# An antibody against a charged and aromatic site on a fungal thioredoxin

How can one binder cover exposed aromatic rings while also satisfying the charges around them? This site on a putative thioredoxin from leotiomyceta mixes phenylalanine, tryptophan and proline with basic and acidic side chains. Covering the rings can strip water from nearby charges, which then need partners.

The target sequence is: MSVETENAVLPPHIAHSHGPSTSDQALSTEKSQEALFARLTELVKEAPVTLFMKGTPKSPVCRFSRRIVRVLNDHKIMYSYFNVLSDEDVRVGLKAFGEWPTFPQLWVEGELVGGLDIVKEEFSSNPSFLNQHSREENTA

The starting antibody Fv is: VH: QVQLVQSGAEVKKPGASVKVSCKAFGYTFTFYIMHWVRQAPGQGLEWVGWIIPDDGDTNYAQKFQGRVTMTRDTSISTAYMELSRLRSDDTAVYYCARTYVSSRYIDIWGQGTMVTVSS VL: DIQMTQSPSSVSASVGDRVTIACRASESIKRYLNWYQQRPGKAPQLLIYAASRLYSGVPSRFSGSGSGTDFTLTINSLQPEDFATYYCQQVYGLRRTFGGGTKLEIK

Structure prediction before any mutation:
């Protein structure tokens, strides 16, 4: 499992450089969930800002994923992404791991910020939200 | 004009199953999580579970695991709850209710469906 | 599942009174707590979400407070339409839990 970077000069990495997971049935066991949660802990910390979404930034599959990509791009945020449709273990597991049942999910510094509405609210009410992750650095 | 319309009252015997439907009107069905909540006569609210219509994922309260199945048909904007191996203490009004996928609260409830389980 | 305990189970009060209803969670739910009002024979209606945020169209005499495990709904200057049953609901995790309810009756 790996994330890919959007709004960066380097090409993104392939999200499934190892083979696709076939363990969606195994996610029903407590032992399988513990192993998956350990993997998810590493995944959400792999990049400073990661968008877990349906599809990719260039081809979002759902309206909410499309809208949050537009919000992040409008604010010129550098972020990595993960297409949850490419890995059923991550899609199902991240709902339990983050205690939030829908996508998109924006994770910052290994912590869930929220989905579309929370991210929009943060930008409108907090002028410094994600400033340190913007392509346009504030040098003044 | 936004509303949830549920199927009619049901009378069932112990051991049977019941399937309640909830049809959504006036909004995009896949933008909302659908909950099912029941209320026995004179009792409080009890959350049964939810389904996410966009991907079909479900989550059920622990006491209903193995007896409840929630499904949906996105082509007709309808959610379903099926409860099996009915017993008399399943007698309740069953509500469907929606939550916007990026929110944490129910904003619209169906009218409720009375399910009576009696010998 | 997270347990939600409401107190009192019922309260008698008069129009104009101030009433406080408590809700306690078995573990921290941060601010992910809703309050609903249910009038007899009706489906519940949302009053407050995120512990203290008033839902659109709800009168300002309703207020909510708390975080973590202890939460309070306050109704200032009770009106005749406020005599109903009130439920808290935790929405922290994937599963939901209602409190047992508090019936507010006219004295």
């Amino acid at each position: 499992m790996s994330v890919e970077t959007e709004n960066a000069v380097l090409p993104p990495h392939i999200a499934h450089s190892h083979g696709p997971s076939t363990s969606d049935q195994a996610l029903s066991t407590e032992k399988s969930q513990e192993a998956l949660f350990a993997r998810l802990t590493e995944l959400v910390k792999e990049a400073p800002v990661t968008l877990f979404m349906k599809g990719t930034p260039k081809s979002p599959v759902c309206r909410f994923s499309r809208r949050i990509v537009r919000v992040l791009n409008d604010h010129k945020i550098m972020y990595s992404y993960f297409n949850v449709l490419s890995d059923e273990d991550v899609r199902v597991g991240l709902k339990a791991f983050g205690e939030w049942p829908t996508f998109p999910q924006l994770w910052v510094e290994g912590e869930l910020v929220g989905g579309l509405d929370i991210v929009k609210e943060e930008f409108s009410s907090n002028p410094s939200f994600l400033n340190q992750h913007s392509r346009e650095e504030n040098t003044a | 004009q936004v509303q949830l319309v549920q199927s009619g009252a049901e009378v069932k015997k112990p051991g049977a199953s019941v399937k309640v439907s909830c049809k959504a009107f006036g909004y995009t069905f896949t933008f909302y999580i659908m909950h099912w909540v029941r209320q026995a006569p004179g009792q409080g609210l009890e959350w049964v579970g939810w389904i996410i219509p966009d991907d079909g994922d479900t989550n059920y309260a622990q006491k209903f695991q193995g007896r409840v199945t929630m499904t949906r048909d996105t082509s007709i904007s309808t959610a379903y709850m099926e409860l099996s191996r009915l017993r008399s203490d399943d007698t309740a009004v069953y509500y469907c209710a929606r939550t916007y996928v990026s929110s944490r609260y129910i904003d619209i409830w169906g009218q409720g469906t009375m399910v009576t389980v009696s010998s | 599942d997270i347990q939600m305990t409401q107190s009192p189970s019922s309260v008698s009060a008069s129009v104009g009174d101030r009433v406080t209803i408590a809700c306690r969670a078995s573990e921290s739910i941060k601010r992910y707590l809703n309050w609903y009002q249910q009038r007899p024979g009706k489906a519940p209606q949302l009053l407050i979400y995120a512990a203290s945020r008033l839902y659109s169209g709800v009168p300002s005499r309703f207020s909510g407070s708390g975080s973590g495990t202890d939460f309070t709904l306050t109704i200032n200057s009770l009106q005749p339409e406020d005599f109903a049953t009130y439920y808290c609901q935790q929405v922290y995790g994937l599963r939901r839990t209602f409190g047992g309810g508090t019936k507010l009756e006219i004295k």

Every structure and outcome here is computed, and none has been tested in the laboratory. Residues are numbered sequentially along each chain, not by an antibody scheme. Each round makes a mutation in the working design, the best one so far, and is judged against it.

## CDR-H2 and the start of CDR-H3

What does heavy-chain p.Asp57Trp do, given that this CDR-H2 aspartate forms salt bridges with target Arg91 and Lys95?

Predicted binding is weaker, and the starting design stays. The variant has no reliably modelled pose, but a neutral indole cannot replace the carboxylate's charge, which is the likely cost.

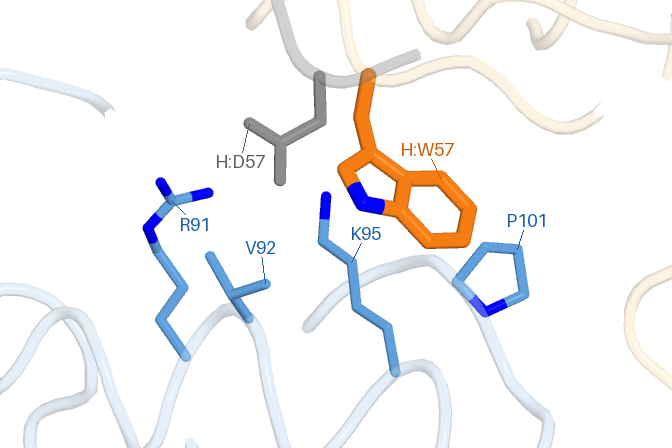
Heavy-chain p.Asp57Trp is shown with the old side chain in gray, the new one in orange, and target Arg91, Val92, Lys95 and Pro101 in blue. In every panel, a dashed line is a polar contact in that particular model; the description keeps to bonds found in a majority of the models.

How does heavy-chain p.Asp55Trp fare, replacing a nearby aspartate that also pairs with target Arg91 and Lys95?

It scores below the working design and is set aside. Its placement is uncertain, though the result suggests that this basic patch prefers both acids to one.

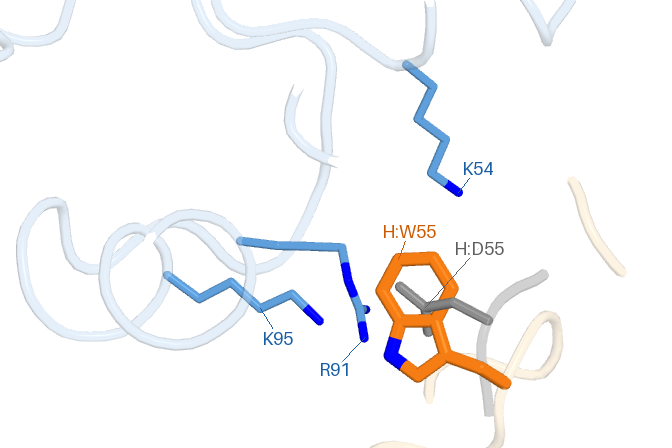
Heavy-chain p.Asp55Trp is shown with target Lys54, Arg91 and Lys95.

What follows from heavy-chain p.Tyr100Thr in CDR-H3, where the tyrosine rests against target Phe64 and Asp117?

The variant is predicted to bind far worse and is dropped. No dependable pose emerges, but threonine may simply be too short to reach the surface that tyrosine covers.

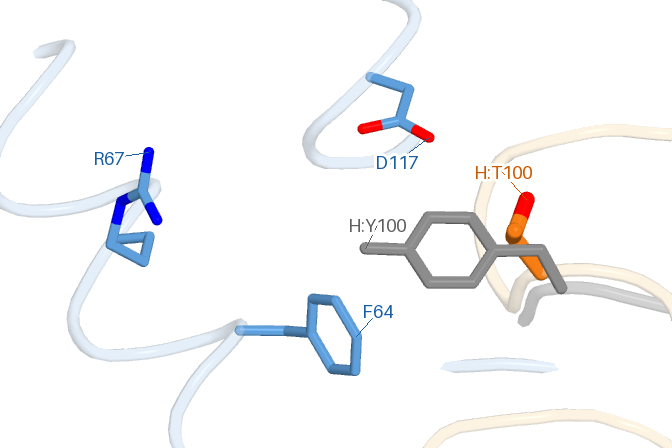
Heavy-chain p.Tyr100Thr is shown with target Phe64, Arg67 and Asp117.

Back in CDR-H2, what happens when heavy-chain p.Asp54Leu replaces the salt-bridge partner of target Lys54?

Predicted binding is greatly reduced, so the aspartate stays. The new contacts cannot be modelled with confidence. Leucine has a roughly similar shape but no charge, which points to the lost ion pair as the cause.

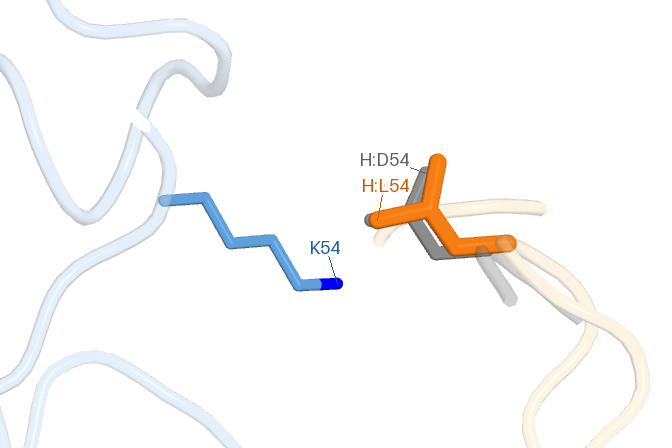
Heavy-chain p.Asp54Leu is laid onto the earlier design's pose beside target Lys54.

## CDR-H3 and CDR-H1

Does the kind of positive charge matter in heavy-chain p.Arg104Lys, where the CDR-H3 arginine lies against target Trp100?

Predicted binding is stronger, and the mutation enters the working design. Lysine still lies against the tryptophan, now joined by light-chain Tyr32. Heavy-chain Ser102 gains contact with target Phe64, while heavy-chain Tyr100 loses its packing against target Asp117. The slimmer lysine tip may let neighbouring side chains settle closer.

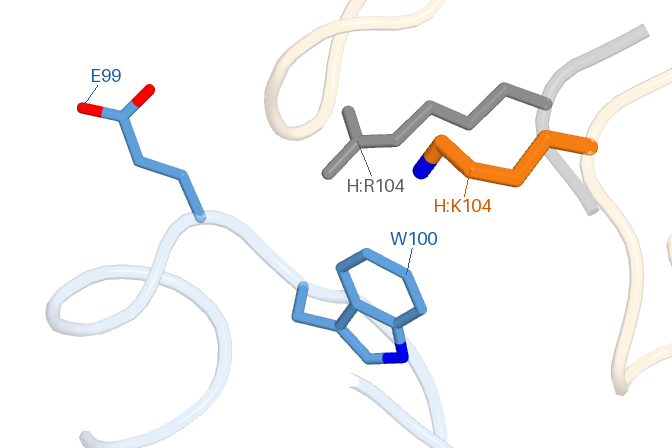
Heavy-chain p.Arg104Lys is shown with target Glu99 and Trp100.

What comes of heavy-chain p.Phe31Asp, which puts an acid in place of a CDR-H1 ring touching target Arg63 and Phe64?

It scores far above the working design and is carried forward. Aspartate touches both residues and adds a salt bridge to the arginine. Elsewhere, heavy-chain Tyr100 gains a hydrogen bond to target Arg67, and light-chain Leu94 loses contact with target Ala96. Adding charge pairing while retaining the local packing probably explains the gain.

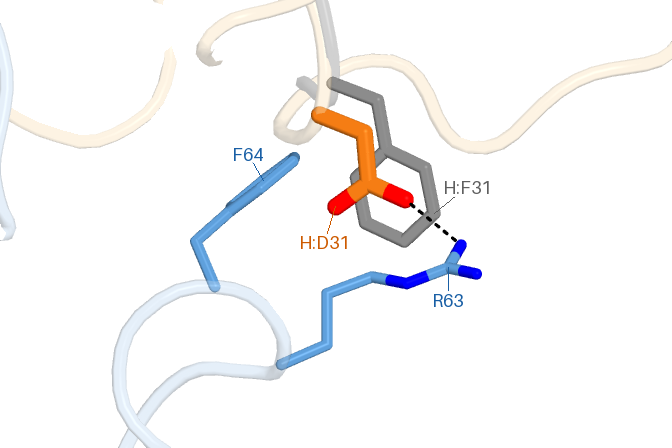
Heavy-chain p.Phe31Asp is shown with target Arg63 and Phe64.

What does an extra methyl group do in heavy-chain p.Ser103Thr, at a CDR-H3 serine that only grazes target Asp117?

Predicted binding is reduced, and serine is retained. Threonine makes the same marginal contact, but neighbouring heavy-chain Ser102 loses its packing against target Leu116. The branched side chain may act indirectly, by altering the loop's shape.

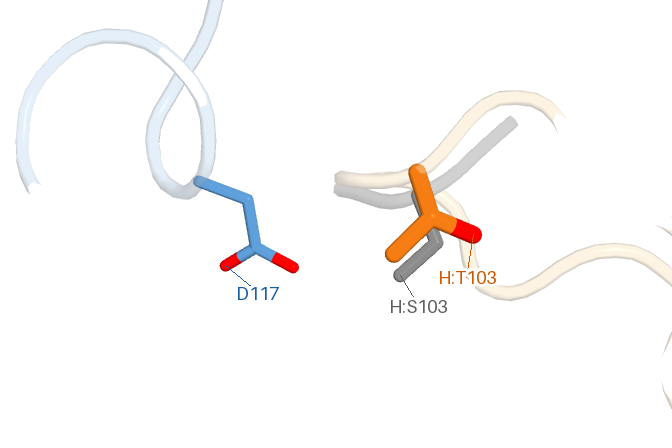
Heavy-chain p.Ser103Thr is shown with target Asp117.

And heavy-chain p.Ser102Thr, where serine nestles against target Phe64, Leu116 and Asp117 and hydrogen-bonds to that aspartate?

This variant is predicted to bind worse and is left behind. Threonine keeps the hydrogen bond but loses the leucine contact, and heavy-chain Tyr100 no longer bonds to target Arg67. The space seems to suit a very small side chain.

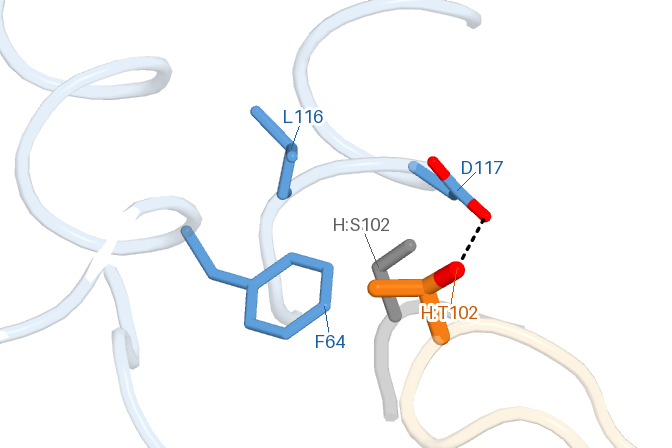
Heavy-chain p.Ser102Thr is shown with target Phe64, Leu116 and Asp117.

How does the loop take heavy-chain p.Val101His, when valine contacts target Phe64 and Thr102 and makes a backbone hydrogen bond to the latter?

The variant scores below the working design, so valine remains. Histidine preserves those interactions, but heavy-chain Ser102 loses its packing against target Phe64 and Leu116. The larger ring plausibly displaces its neighbour.

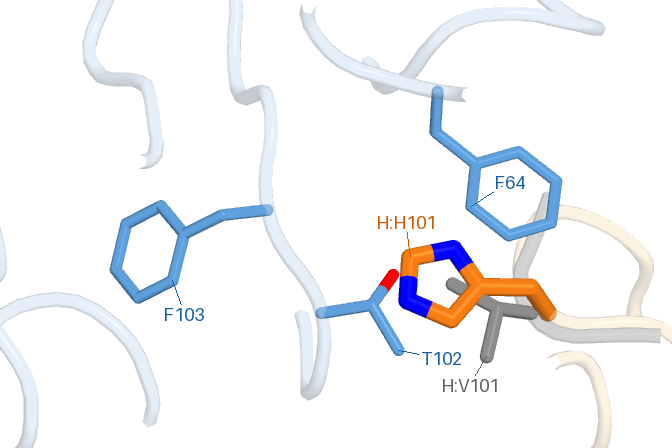
Heavy-chain p.Val101His is shown with target Phe64, Thr102 and Phe103.

What is the effect of heavy-chain p.Ile33Thr in CDR-H1, where isoleucine sits against target Thr102?

Predicted binding is much weaker, and the mutation is discarded. The new side chain hardly reaches the target threonine. Both binder residues branch near the backbone, so isoleucine's extra length and nonpolar surface are probably what count.

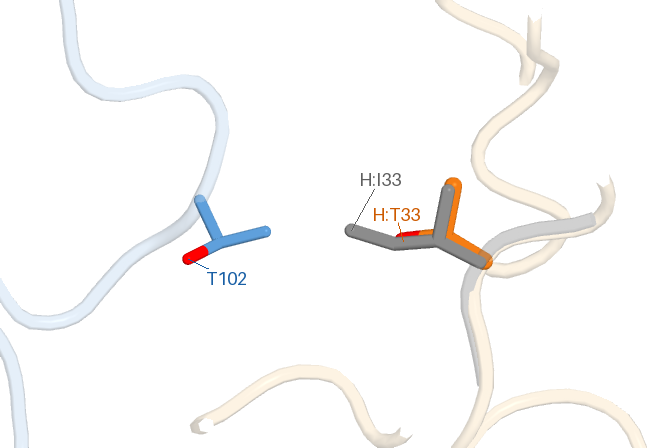
Heavy-chain p.Ile33Thr is shown with target Thr102.

## The heavy-chain loops and their light-chain neighbours

What if heavy-chain p.Asp57Ala puts a small residue in place of this CDR-H2 partner of target Arg91 and Lys95?

The result scores far below the working design, which keeps its aspartate. The pose is unresolved. Since both a large and a small neutral replacement lower predicted binding, missing charge is a likelier explanation than crowding.

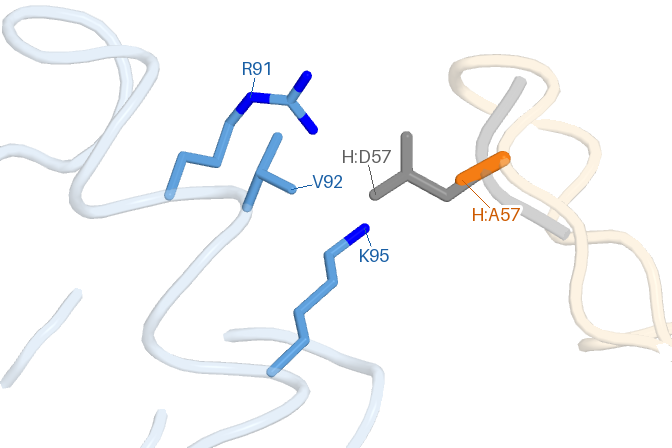
Heavy-chain p.Asp57Ala is shown with target Arg91, Val92 and Lys95.

How does heavy-chain p.Tyr100Glu fare, now that this CDR-H3 tyrosine touches target Phe64 and hydrogen-bonds to target Arg67?

Predicted binding is improved, and glutamate joins the working design. It keeps the phenylalanine contact and trades the hydrogen bond for a salt bridge with target Arg63. That apparently outweighs its closeness to the like charge of target Asp117, and the loss of packing between that aspartate and heavy-chain Ser102. Together with the threonine result, this suggests that reach and a polar partner matter more here than an aromatic ring.

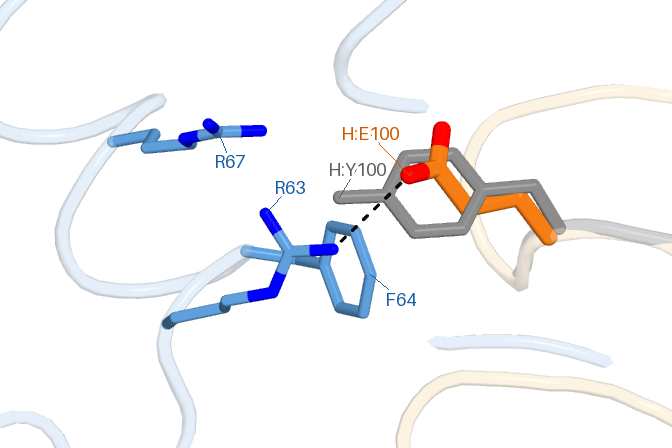
Heavy-chain p.Tyr100Glu is shown with target Arg63, Phe64 and Arg67.

What does light-chain p.Gly93Lys do in CDR-L3, where glycine just brushes target Glu99 and Pro101?

Predicted binding is essentially unchanged, so glycine stays. Lysine lies along the glutamate and forms a salt bridge with it, and light-chain Leu94 adds a backbone hydrogen bond to the same residue. These contacts do not explain the flat result, although the cost of dehydrating and ordering a flexible lysine may offset them.

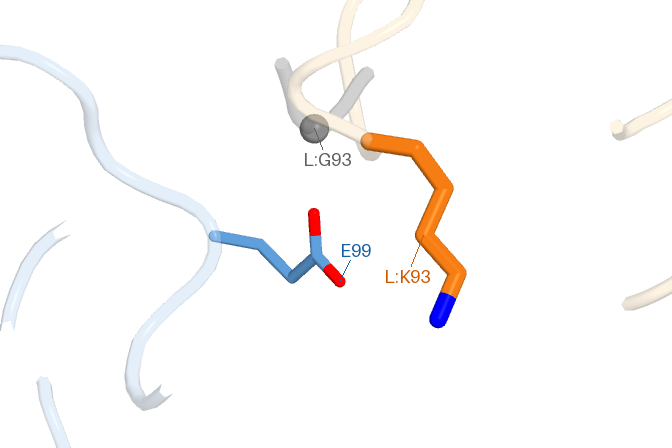
Light-chain p.Gly93Lys is shown with target Glu99.

What about heavy-chain p.Ser102Arg, at the CDR-H3 serine that touches target Phe64 and Leu116 and hydrogen-bonds to target Asp117?

It is predicted to bind much worse and is not kept. Arginine touches all three and forms a salt bridge with the aspartate, but also comes close to positively charged target Arg67. The pose shifts: heavy-chain Glu100 loses its interactions with target Arg63 and Phe64, and light-chain Tyr32 parts from target Trp100. Bulk and repulsion probably cost more than the new ion pair returns.

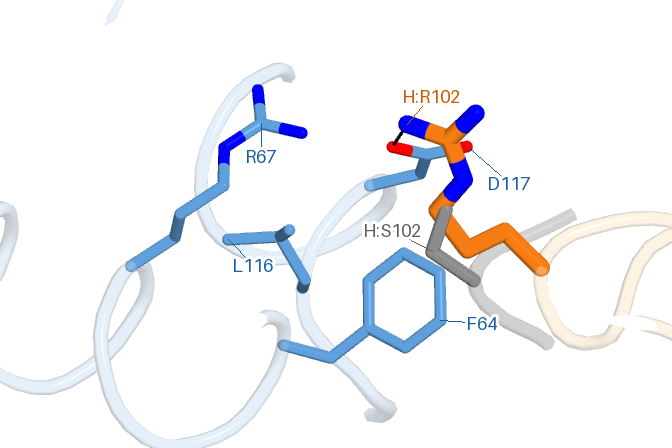
Heavy-chain p.Ser102Arg is shown with target Phe64, Arg67, Leu116 and Asp117.

What happens with light-chain p.Tyr32Arg in CDR-L1, where tyrosine leans on target Trp100?

Predicted binding is weaker, and tyrosine remains. Arginine also meets the tryptophan, so the contacts alone give no explanation. A neutral ring may be easier to bury there than a charge.

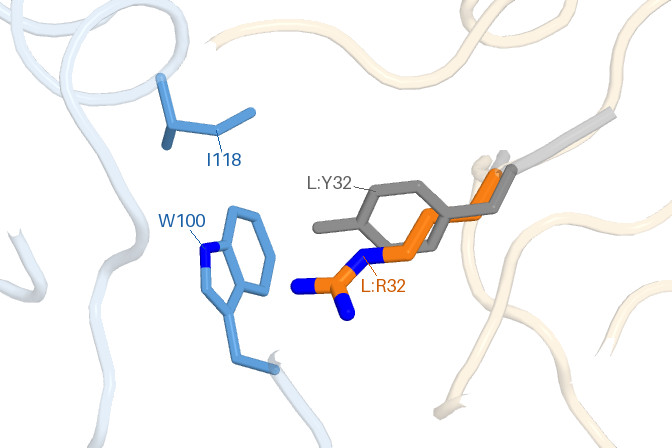
Light-chain p.Tyr32Arg is shown with target Trp100 and Ile118.

What does heavy-chain p.Asp31Ser change, given that this CDR-H1 aspartate touches target Arg63 and Phe64 and pairs with the arginine's charge?

It scores below the working design, and aspartate is kept. Serine retains only the phenylalanine contact. With both phenylalanine and serine faring worse at this position, the salt bridge is the likely source of aspartate's advantage.

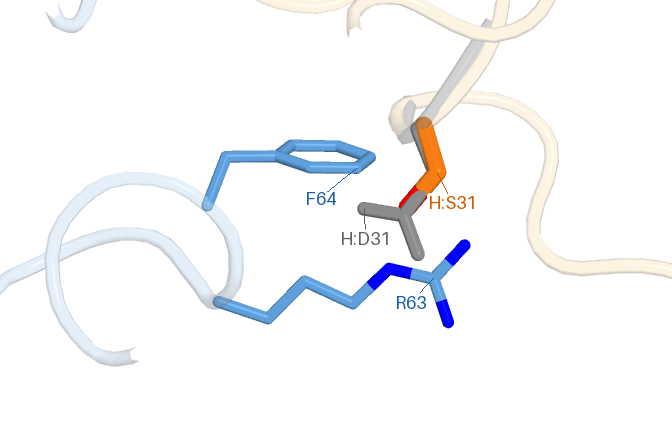
Heavy-chain p.Asp31Ser is shown with target Arg63 and Phe64.

## The whole interface

The best design of the series carries heavy-chain p.Phe31Asp/p.Tyr100Glu/p.Arg104Lys. It scores far above the start, and its interface is confidently modelled.

Its sequence is: VH: QVQLVQSGAEVKKPGASVKVSCKAFGYTFTDYIMHWVRQAPGQGLEWVGWIIPDDGDTNYAQKFQGRVTMTRDTSISTAYMELSRLRSDDTAVYYCARTEVSSKYIDIWGQGTMVTVSS VL: DIQMTQSPSSVSASVGDRVTIACRASESIKRYLNWYQQRPGKAPQLLIYAASRLYSGVPSRFSGSGSGTDFTLTINSLQPEDFATYYCQQVYGLRRTFGGGTKLEIK

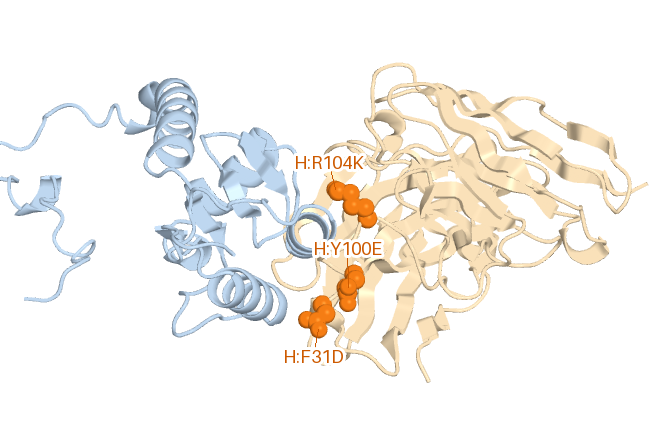
The final complex is shown with the target in pale blue, the binder in pale orange, and side chains that differ from the start as orange spheres.

What does this target want from a binder?

The predictions favor acids facing its basic residues: heavy-chain Asp54 at target Lys54, heavy-chain Asp55 and Asp57 at target Arg91 and Lys95, and heavy-chain Asp31 and Glu100 at target Arg63.

Between these charges, they favor a close fit. Nonpolar heavy-chain Ile33 and Val101 cover target Thr102, while small heavy-chain Ser102 tucks against target Phe64 and Leu116 and bonds to target Asp117. At target Trp100, heavy-chain Lys104 and light-chain Tyr32 each score above arginine. Heavy-chain Trp50 and Ile52 and light-chain Leu94 surround target Pro101, and light-chain Arg53 pairs with target Glu121, though no round tests these positions.

The predictions argue against neutralizing the CDR-H2 acids, shortening heavy-chain positions 33 or 100 to threonine, and enlarging heavy-chain positions 101 to 103. An added salt bridge is not enough by itself: the favored ones preserve most of the packing around them.